The target is the exodeoxyribonuclease 7 small subunit from a Chloroflexota bacterium.

Target sequence: MSEALTFEDALAQLEKIVERLQQSDVPLEEAVALYKRGTELARHSETLLSNAELQVQQLTSAVQETFAQYSIAETEEDEAD

Starting antibody Fv, numbered sequentially along each chain: VH: QVQLQESGPGLVAPSQSLSITCTVSGFSLTNYAVNWVRQPPGKGLEWLGMIDYEGDTYYNSALKSRLSISKDNSKSQVFLKMNSLHTDDTARYYCARLIDTFLDYWGQGTTVTVSS VL: DIVLTQSPASLSASVGETVTITCRASGNSVVYSAWYQQKQGKSPQLLVYYLSLLADGVPSRFSGSGSGTQYSLKINSLQPDDFGSYYCQHYDDDIVTFGGGTKLEIK

The predicted pose of the binder on its target:
Amino acid sequence: MSEALTFEDALAQLEKIVERLQQSDVPLEEAVALYKRGTELARHSETLLSNAELQVQQLTSAVQETFAQYSIAETEEDEAD
Amino acid sequence: QVQLQESGPGLVAPSQSLSITCTVSGFSLTNYAVNWVRQPPGKGLEWLGMIDYEGDTYYNSALKSRLSISKDNSKSQVFLKMNSLHTDDTARYYCARLIDTFLDYWGQGTTVTVSS
Amino acid sequence: DIVLTQSPASLSASVGETVTITCRASGNSVVYSAWYQQKQGKSPQLLVYYLSLLADGVPSRFSGSGSGTQYSLKINSLQPDDFGSYYCQHYDDDIVTFGGGTKLEIK
């Protein structure tokens, strides 16, 4: 669904669903309902992971640029003290 | 630990407005929706509405014209306002956290009595 | 708007018995259902979510099930601590709906 479910919470709920599905006494209609929700959570987790990967790539680039500028600025700051 | 706590006025006159604050801890309002639920004495649970992580609001259609929900993410507070009170609005008011499709943590509730 | 019809409204049973409470939704997805227990004077507590998954700390004698538009809470081997009120809940399109409740009294 469109609610703000974090990646960690989505994985936790998915793990609960998988654990239930692995039990030997799950009625078919329950199994179908849980499988449907599990696939929705898996797709949601994939989307969150893909967005996080993009953000890490963007952050890595910004950190590299900032560290270069920060090293120059840190040298100037140390001289002032 | 996740906690929610409601704070309200206790006694309010009819035709006035109700304001209740839900203060949360242990989670961020930018990641979870918070719902308002009330329970009149001796009666069942009635959902009032919610505010989601983006600040969008959703209301019980029967009460929508009298309700306003807002929040302050930096203060970890959610606010319920209800206008034009009736004695039928006497109830215990709860806030509760929504995770996905269910309410996993509830406040202790605050009682509001609407009486002359 | 989704309408939940919960039955029975009240129920009396002896310790050790098995009881079942039912809800019928005008919607169609039972996976978005939950059950709450409320002891007198206390806040509701989550028992079951995603139709059949137990919340942490809930004993295995509680179980949820359902198909189509109907879902049920079953309590096996009823204990004195199970006395209280029970509510079903459905979630659809950012709207939460509660059933009317069932008051469970232990004989």
């Amino acid at each position: 669904m469109s609610e703000a479910l974090t990646f960690e919470d989505a994985l936790a709920q998915l793990e609960k669903i998988v654990e239930r599905l692995q039990q030997s006494d799950v009625p078919l209609e329950e199994a179908v309902a849980l499988y449907k929700r599990g696939t929705e959570l898996a797709r949601h987790s994939e989307t969150l992971l893909s967005n996080a990967e993009l953000q890490v790539q963007q952050l890595t680039s910004a950190v590299q640029e900032t560290f270069a500028q920060y090293s120059i600025a840190e040298t100037e700051e140390d001289e002032a003290d | 630990q996740v906690q929610l706590q409601e704070s309200g006025p206790g006694l309010v006159a009819p035709s006035q407005s109700l304001s209740i604050t839900c203060t949360v801890s242990g989670f961020s309002l930018t990641n979870y929706a918070v719902n308002w639920v009330r329970q009149p004495p001796g009666k069942g649970l009635e959902w009032l509405g919610m505010i989601d992580y983006e600040g969008d609001t959703y209301y019980n259609s029967a009460l929508k014209s009298r309700l306003s929900i807002s929040k302050d993410n930096s203060k970890s507070q959610v606010f319920l306002k209800m206008n034009s009170l009736h004695t039928d609005d006497t109830a215990r008011y709860y806030c509760a956290r929504l995770i996905d499709t269910f309410l996993d943590y509830w406040g202790q509730g605050t009682t509001v009595t609407v009486s002359s | 708007d989704i309408v939940l019809t919960q039955s029975p409204a009240s129920l009396s049973a002896s310790v050790g018995e098995t009881v079942t409470i039912t809800c019928r939704a005008s919607g169609n997805s039972v996976v978005y259902s939950a059950w709450y227990q409320q002891k007198q004077g206390k806040s509701p507590q989550l028992l079951v979510y995603y139709l059949s998954l137990l919340a942490d700390g809930v004993p295995s004698r509680f179980s949820g099930s359902g198909s189509g538009t109907q879902y049920s809470l079953k309590i096996n081997s009823l204990q004195p601590d199970d006395f209280g009120s029970y509510y079903c809940q459905h979630y659809d399109d950012d709207i939460v709906t509660f059933g009317g409740g069932t008051k469970l009294e232990i004989k």

All structures and binding effects here are computed rather than measured, so they may be mistaken.

## Variant 1: light-chain Y49L and Y50G

Light-chain Y49L and Y50G together are expected to hurt relative to the starting design. They remove neighbouring aromatic rings where the framework meets CDR-L2. Neither antibody settles convincingly on the target, so contacts cannot explain the difference, and the starting design remains the incumbent.

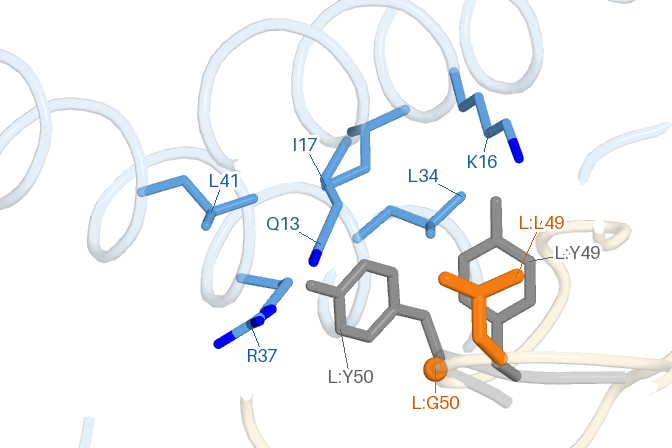
Light-chain Y49L and Y50G near target Gln13, Lys16, Ile17, Leu34, Arg37 and Leu41, with old side chains gray, new ones orange and target residues blue. Throughout, dashed lines are the polar contacts of just the one model drawn; a bond that most other predictions lack is treated as absent in the text.

## Variant 2: heavy-chain A33Q

With heavy-chain A33Q in CDR-H1, computed binding stays about level. The incumbent has no reliable placement to compare, but the longer, polar Gln33 hydrogen-bonds to target Ser2 and rests against Ala4 in the N-terminal loop. These contacts bring no clear advantage, and the substitution is not kept.

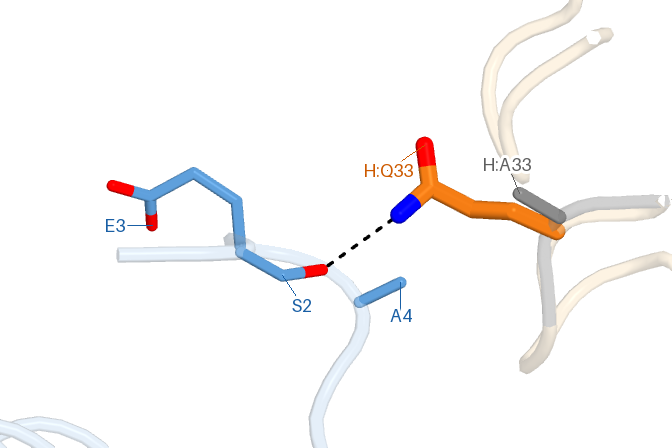
Heavy-chain A33Q beside target Ser2, Glu3 and Ala4.

## Variant 3: heavy-chain N31W and D100G

The modelled interface deteriorates when heavy-chain N31W and D100G are combined. One puts a bulky ring into CDR-H1, and the other takes a negative charge out of CDR-H3. The binding position is uncertain before and after, leaving the cause unresolved. Both are dropped.

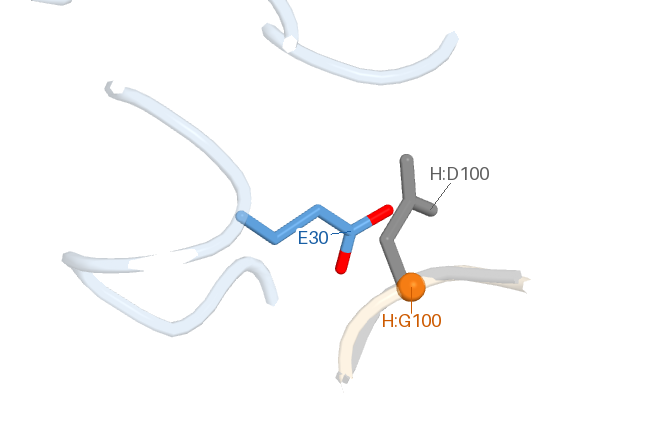
Heavy-chain D100G with target Glu30, the old binder overlaid on the new pose.

## Variant 4: heavy-chain Y53H, light-chain V30L

Heavy-chain Y53H with light-chain V30L is expected to help, and this variant becomes the incumbent. The antibody now has a credible position on the target. His53 in CDR-H2 lies against target Glu3 and Ala4 in the N-terminal loop, while Leu30 in CDR-L1 meets helical Glu29. Leucine's extra reach may be useful, but this comparison cannot divide the credit.

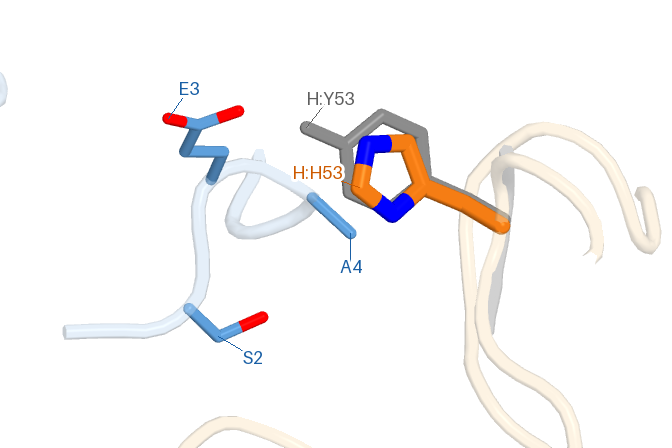
Heavy-chain Y53H beside target Ser2, Glu3 and Ala4.

## Variant 5: heavy-chain I99R and D100M, light-chain Y49W

Computed binding goes down with heavy-chain I99R and D100M plus light-chain Y49W. In the incumbent, heavy-chain Ile99 touches target Asp9, and Asp100 both contacts Leu5 and forms a salt bridge with Arg37. Light-chain Tyr49 lies against target Gln13 and hydrogen-bonds to it.

The variant has no dependable placement. Removing an acid and adding an arginine plausibly makes CDR-H3 a poorer partner for the positive target Arg37, though the larger tryptophan could also contribute. None of the substitutions is retained.

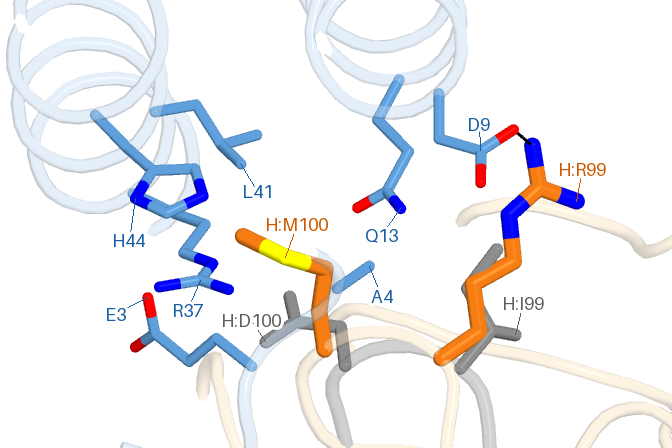
Heavy-chain I99R and D100M with target Glu3, Ala4, Asp9, Gln13, Arg37, Leu41 and His44.

## Variant 6: light-chain V31F

Light-chain V31F improves the modelled interface and is carried forward. Val31 in CDR-L1 already touches target Ala33 and Arg37, and Phe31 extends that contact to Leu34. The ring probably covers more of the nonpolar helix surface, which includes the hydrocarbon stem of Arg37.

The surroundings shift too. Heavy-chain Tyr32 gains contact with target Thr6, and light-chain Tyr50 gains a hydrogen bond to Arg37 while leaving Leu41. Light-chain Leu51 loses its packing against target Glu30, and Ser67 its hydrogen bond to Glu29.

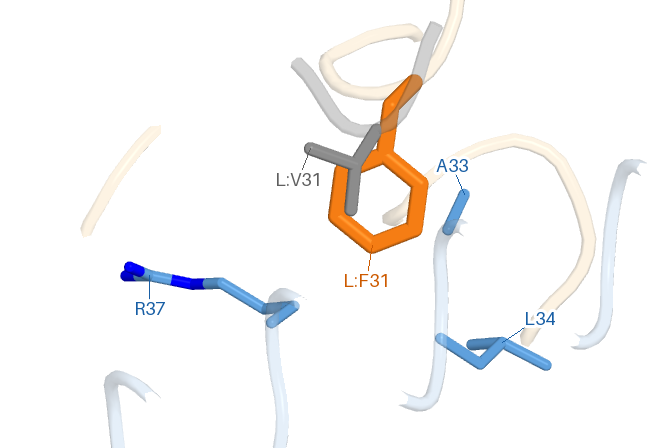
Light-chain V31F against target Ala33, Leu34 and Arg37.

## Variant 7: heavy-chain H53Y

Reverting heavy-chain position 53 with H53Y leaves computed binding essentially unchanged. Tyrosine lies on target Glu3 and Ala4 just as histidine does, so either ring seems adequate. This hints that light-chain V30L mattered more in variant 4, although the background has since changed. The incumbent keeps His53.

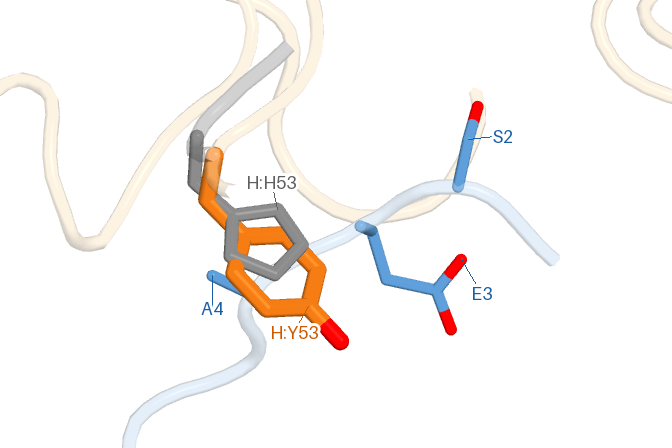
Heavy-chain H53Y beside target Ser2, Glu3 and Ala4.

## Variant 8: heavy-chain A33G, light-chain Y50L

Heavy-chain A33G with light-chain Y50L is expected to make little difference. Heavy-chain position 33 has no persistent target contact as either residue. Light-chain Tyr50 hydrogen-bonds to target Gln13 and Arg37 and lies against both of them and Ile17, whereas Leu50 keeps only the packing on Gln13. Light-chain Tyr32 also loses contact with Arg37.

A new hydrogen bond from heavy-chain Asp100 to target Gln13 may compensate in part, but the contacts do not fully explain the tolerance. The incumbent stands.

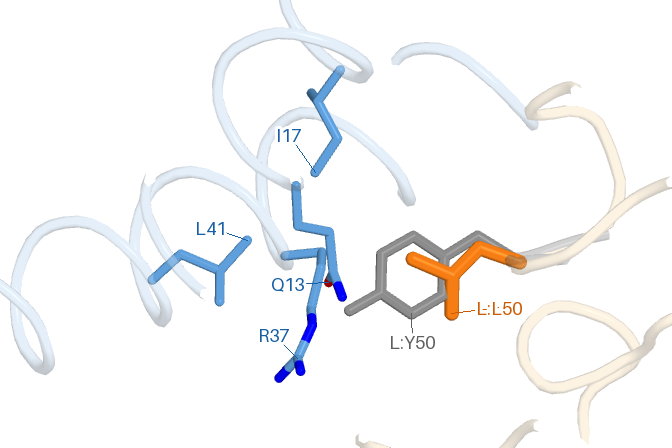
Light-chain Y50L with target Gln13, Ile17, Arg37 and Leu41.

## Variant 9: heavy-chain T101M, light-chain Y32H

Combining heavy-chain T101M and light-chain Y32H sends computed binding down, so neither is kept. Thr101 in CDR-H3 only grazes target Met1, while Tyr32 in CDR-L1 rests on Arg37. Neither replacement holds a lasting contact, and heavy-chain Tyr32 also leaves target Thr6.

New hydrogen bonds to target Glu29, from light-chain Ser67 and the Gly68 backbone, do not make up the difference. Losing aromatic cover on Arg37 may contribute, but variant 8 loses that contact without a net cost.

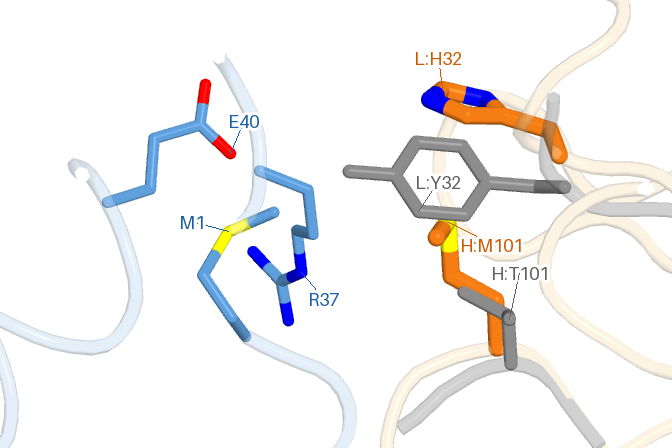
Light-chain Y32H and heavy-chain T101M with target Met1, Arg37 and Glu40.

## Variant 10: heavy-chain F102L, light-chain Y50R and D94N

The modelled interface deteriorates sharply with heavy-chain F102L and light-chain Y50R and D94N. Beforehand, heavy-chain Phe102 packs against target Gln13, light-chain Tyr50 spans Gln13, Ile17 and Arg37, and Asp94 in CDR-L3 has no regular partner. Afterwards, the antibody cannot be placed reliably.

Since leucine is tolerated at light-chain position 50 in variant 8, a positive charge beside target Arg37 is a likelier problem than loss of that tyrosine alone. The other substitutions may share the blame, and all are discarded.

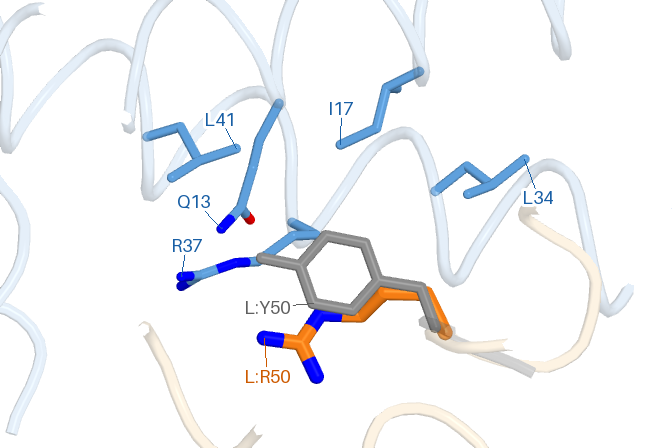
Light-chain Y50R with target Gln13, Ile17, Leu34, Arg37 and Leu41.

## Variant 11: heavy-chain D100N, light-chain F31V

Heavy-chain D100N together with light-chain F31V is expected to hurt. Asn100 still touches target Leu5, but replaces the Arg37 salt bridge with neutral hydrogen bonds to Gln13 and Arg37. Val31 gives up the phenylalanine's hold on target Ala33, Leu34 and Arg37 and merely brushes Lys36. Light-chain Tyr32 gains a hydrogen bond to target Glu40.

Undoing the gain of variant 6 could account for the result, so the value of the salt bridge remains uncertain. The incumbent keeps both residues.

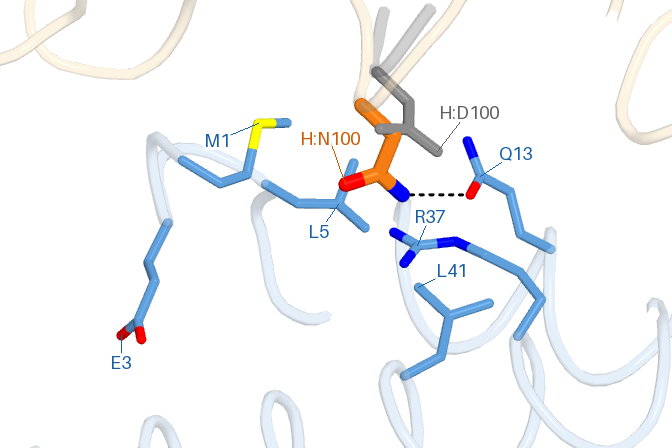
Heavy-chain D100N with target Met1, Glu3, Leu5, Gln13, Arg37 and Leu41.

## Variant 12: heavy-chain Y32F, light-chain L54A and Y91A

With heavy-chain Y32F and light-chain L54A and Y91A, computed binding goes down steeply. In the incumbent, heavy-chain Tyr32 lies on target Thr6 and Asp9 and hydrogen-bonds to Asp9. Light-chain Leu54 just reaches target Lys16, and Tyr91 in CDR-L3 contacts Met1.

The variant loses any convincing placement and is dropped. Phenylalanine lacks the hydroxyl that can bond to an aspartate, and the alanines may leave the antibody's loops poorly supported, but these effects cannot be separated.

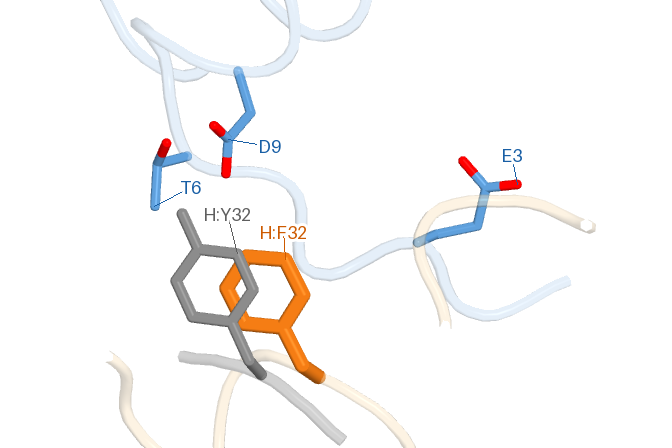
Heavy-chain Y32F with target Glu3, Thr6 and Asp9.

## Variant 13: light-chain L53F

Light-chain L53F in CDR-L2 makes the modelled interface deteriorate. Leu53 sits against target Lys16, Ile17 and Arg20, and Phe53 adds Leu34. Light-chain Tyr49 also gains a hydrogen bond to target Lys16, as does the Gly68 backbone to Glu29.

However, light-chain Tyr50 loses both its packing and its hydrogen bond with target Arg37, and heavy-chain Tyr32 stops packing against Asp9. The large ring may fit only by shifting the antibody at the expense of other contacts. Leu53 stays.

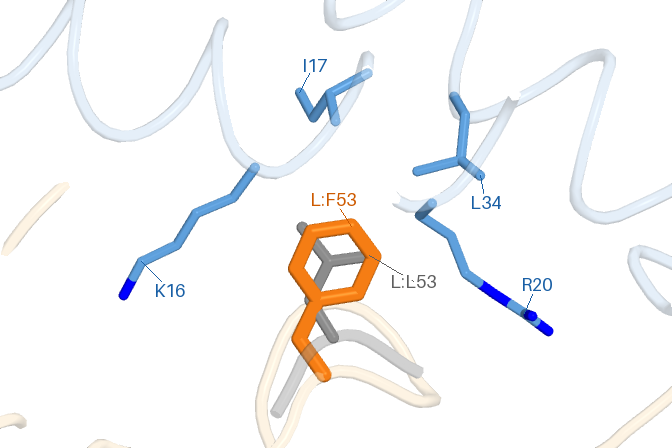
Light-chain L53F against target Lys16, Ile17, Arg20 and Leu34.

## Variant 14: light-chain L53I

Light-chain L53I is expected to help and joins the incumbent. Ile53 keeps leucine's contacts with target Lys16, Ile17 and Arg20 and adds Leu34. Neighbouring light-chain Ser52 gains a hydrogen bond to target Arg20, while Tyr50 loses its bond to Arg37.

Phenylalanine reaches the same target residues, so touching Leu34 is not sufficient. Isoleucine preserves the packing elsewhere that phenylalanine disrupts, which suggests that its compact, branched shape fits between these helices better.

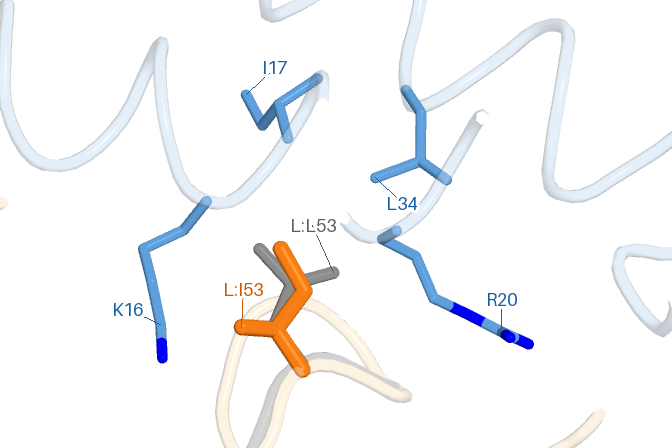
Light-chain L53I against target Lys16, Ile17, Arg20 and Leu34.

## Variant 15: heavy-chain I99N, light-chain L51I and S52Y

Computed binding goes up with heavy-chain I99N and light-chain L51I and S52Y, and all are kept. Asn99 retains the contact with target Asp9 and adds a hydrogen bond to Gln13, which isoleucine's side chain cannot offer. Light-chain Leu51 only skims target Glu30, and Ile51 has no consistent contact. Tyr52 trades serine's hydrogen bonds to target Arg20 and Glu30 for packing against Glu30 and Leu34.

Light-chain Tyr32 and Tyr50 both gain hydrogen bonds to target Arg37, and heavy-chain Asp100 packs against Leu5 again. Better polar pairing and wider cover of Leu34 are both plausible explanations, but no substitution is tested alone.

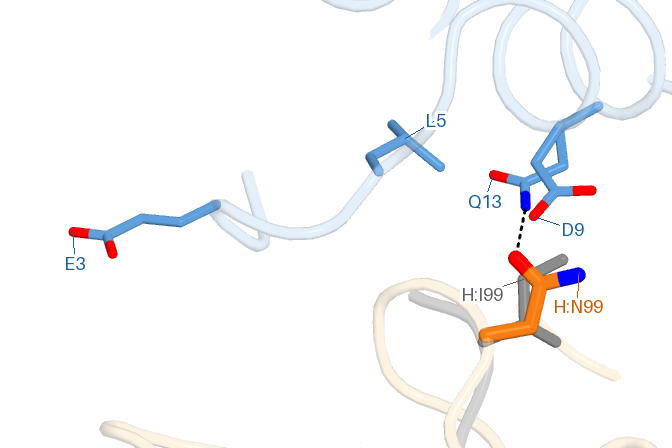
Heavy-chain I99N with target Glu3, Leu5, Asp9 and Gln13.

## The resulting design

Variant 15 is the best overall, carrying heavy-chain Y53H and I99N and light-chain V30L, V31F, L51I, S52Y and L53I. Its predicted binding is far better than that of the starting design, with moderate confidence in the modelled interface.

Final sequence: VH: QVQLQESGPGLVAPSQSLSITCTVSGFSLTNYAVNWVRQPPGKGLEWLGMIDHEGDTYYNSALKSRLSISKDNSKSQVFLKMNSLHTDDTARYYCARLNDTFLDYWGQGTTVTVSS VL: DIVLTQSPASLSASVGETVTITCRASGNSLFYSAWYQQKQGKSPQLLVYYIYILADGVPSRFSGSGSGTQYSLKINSLQPDDFGSYYCQHYDDDIVTFGGGTKLEIK

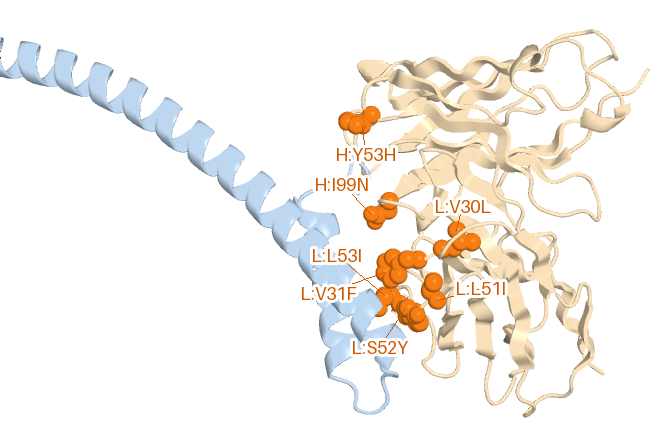
The final complex, with the target pale blue, the binder pale orange and side chains that differ from the start as orange spheres.

## What the predictions favor

The best-supported preferences are hydrophobic residues on the target's helices. The predictions favor phenylalanine at light-chain 31 over target Ala33, Leu34 and Arg37, and isoleucine at light-chain 53 against Lys16, Ile17, Arg20 and Leu34. Light-chain Tyr52 extends this cover, although its own contribution is unknown.

Polar partners complete the modelled interface. Target Arg37 pairs with heavy-chain Asp100 and light-chain Tyr32 and Tyr50. Target Gln13 hydrogen-bonds with light-chain Tyr50 and heavy-chain Asn99, with heavy-chain Phe102 and light-chain Tyr49 packed alongside. Heavy-chain Tyr32 bonds to target Asp9, and light-chain Asp56 forms a salt bridge with Lys16. At the target's N-terminal loop, heavy-chain 53 accepts histidine or tyrosine, while heavy-chain Glu54 sits near the like-charged Glu3, an untested possible weakness.

The predictions argue against a bulky phenylalanine at light-chain 53. More tentatively, because the evidence comes from combined substitutions, they discourage positive charge near target Arg37, loss of the acid at heavy-chain 100, and removal of the heavy-chain Tyr32 hydroxyl or the light-chain Tyr32 and Tyr91 rings. They favor side chains that add contact while preserving the packing around them.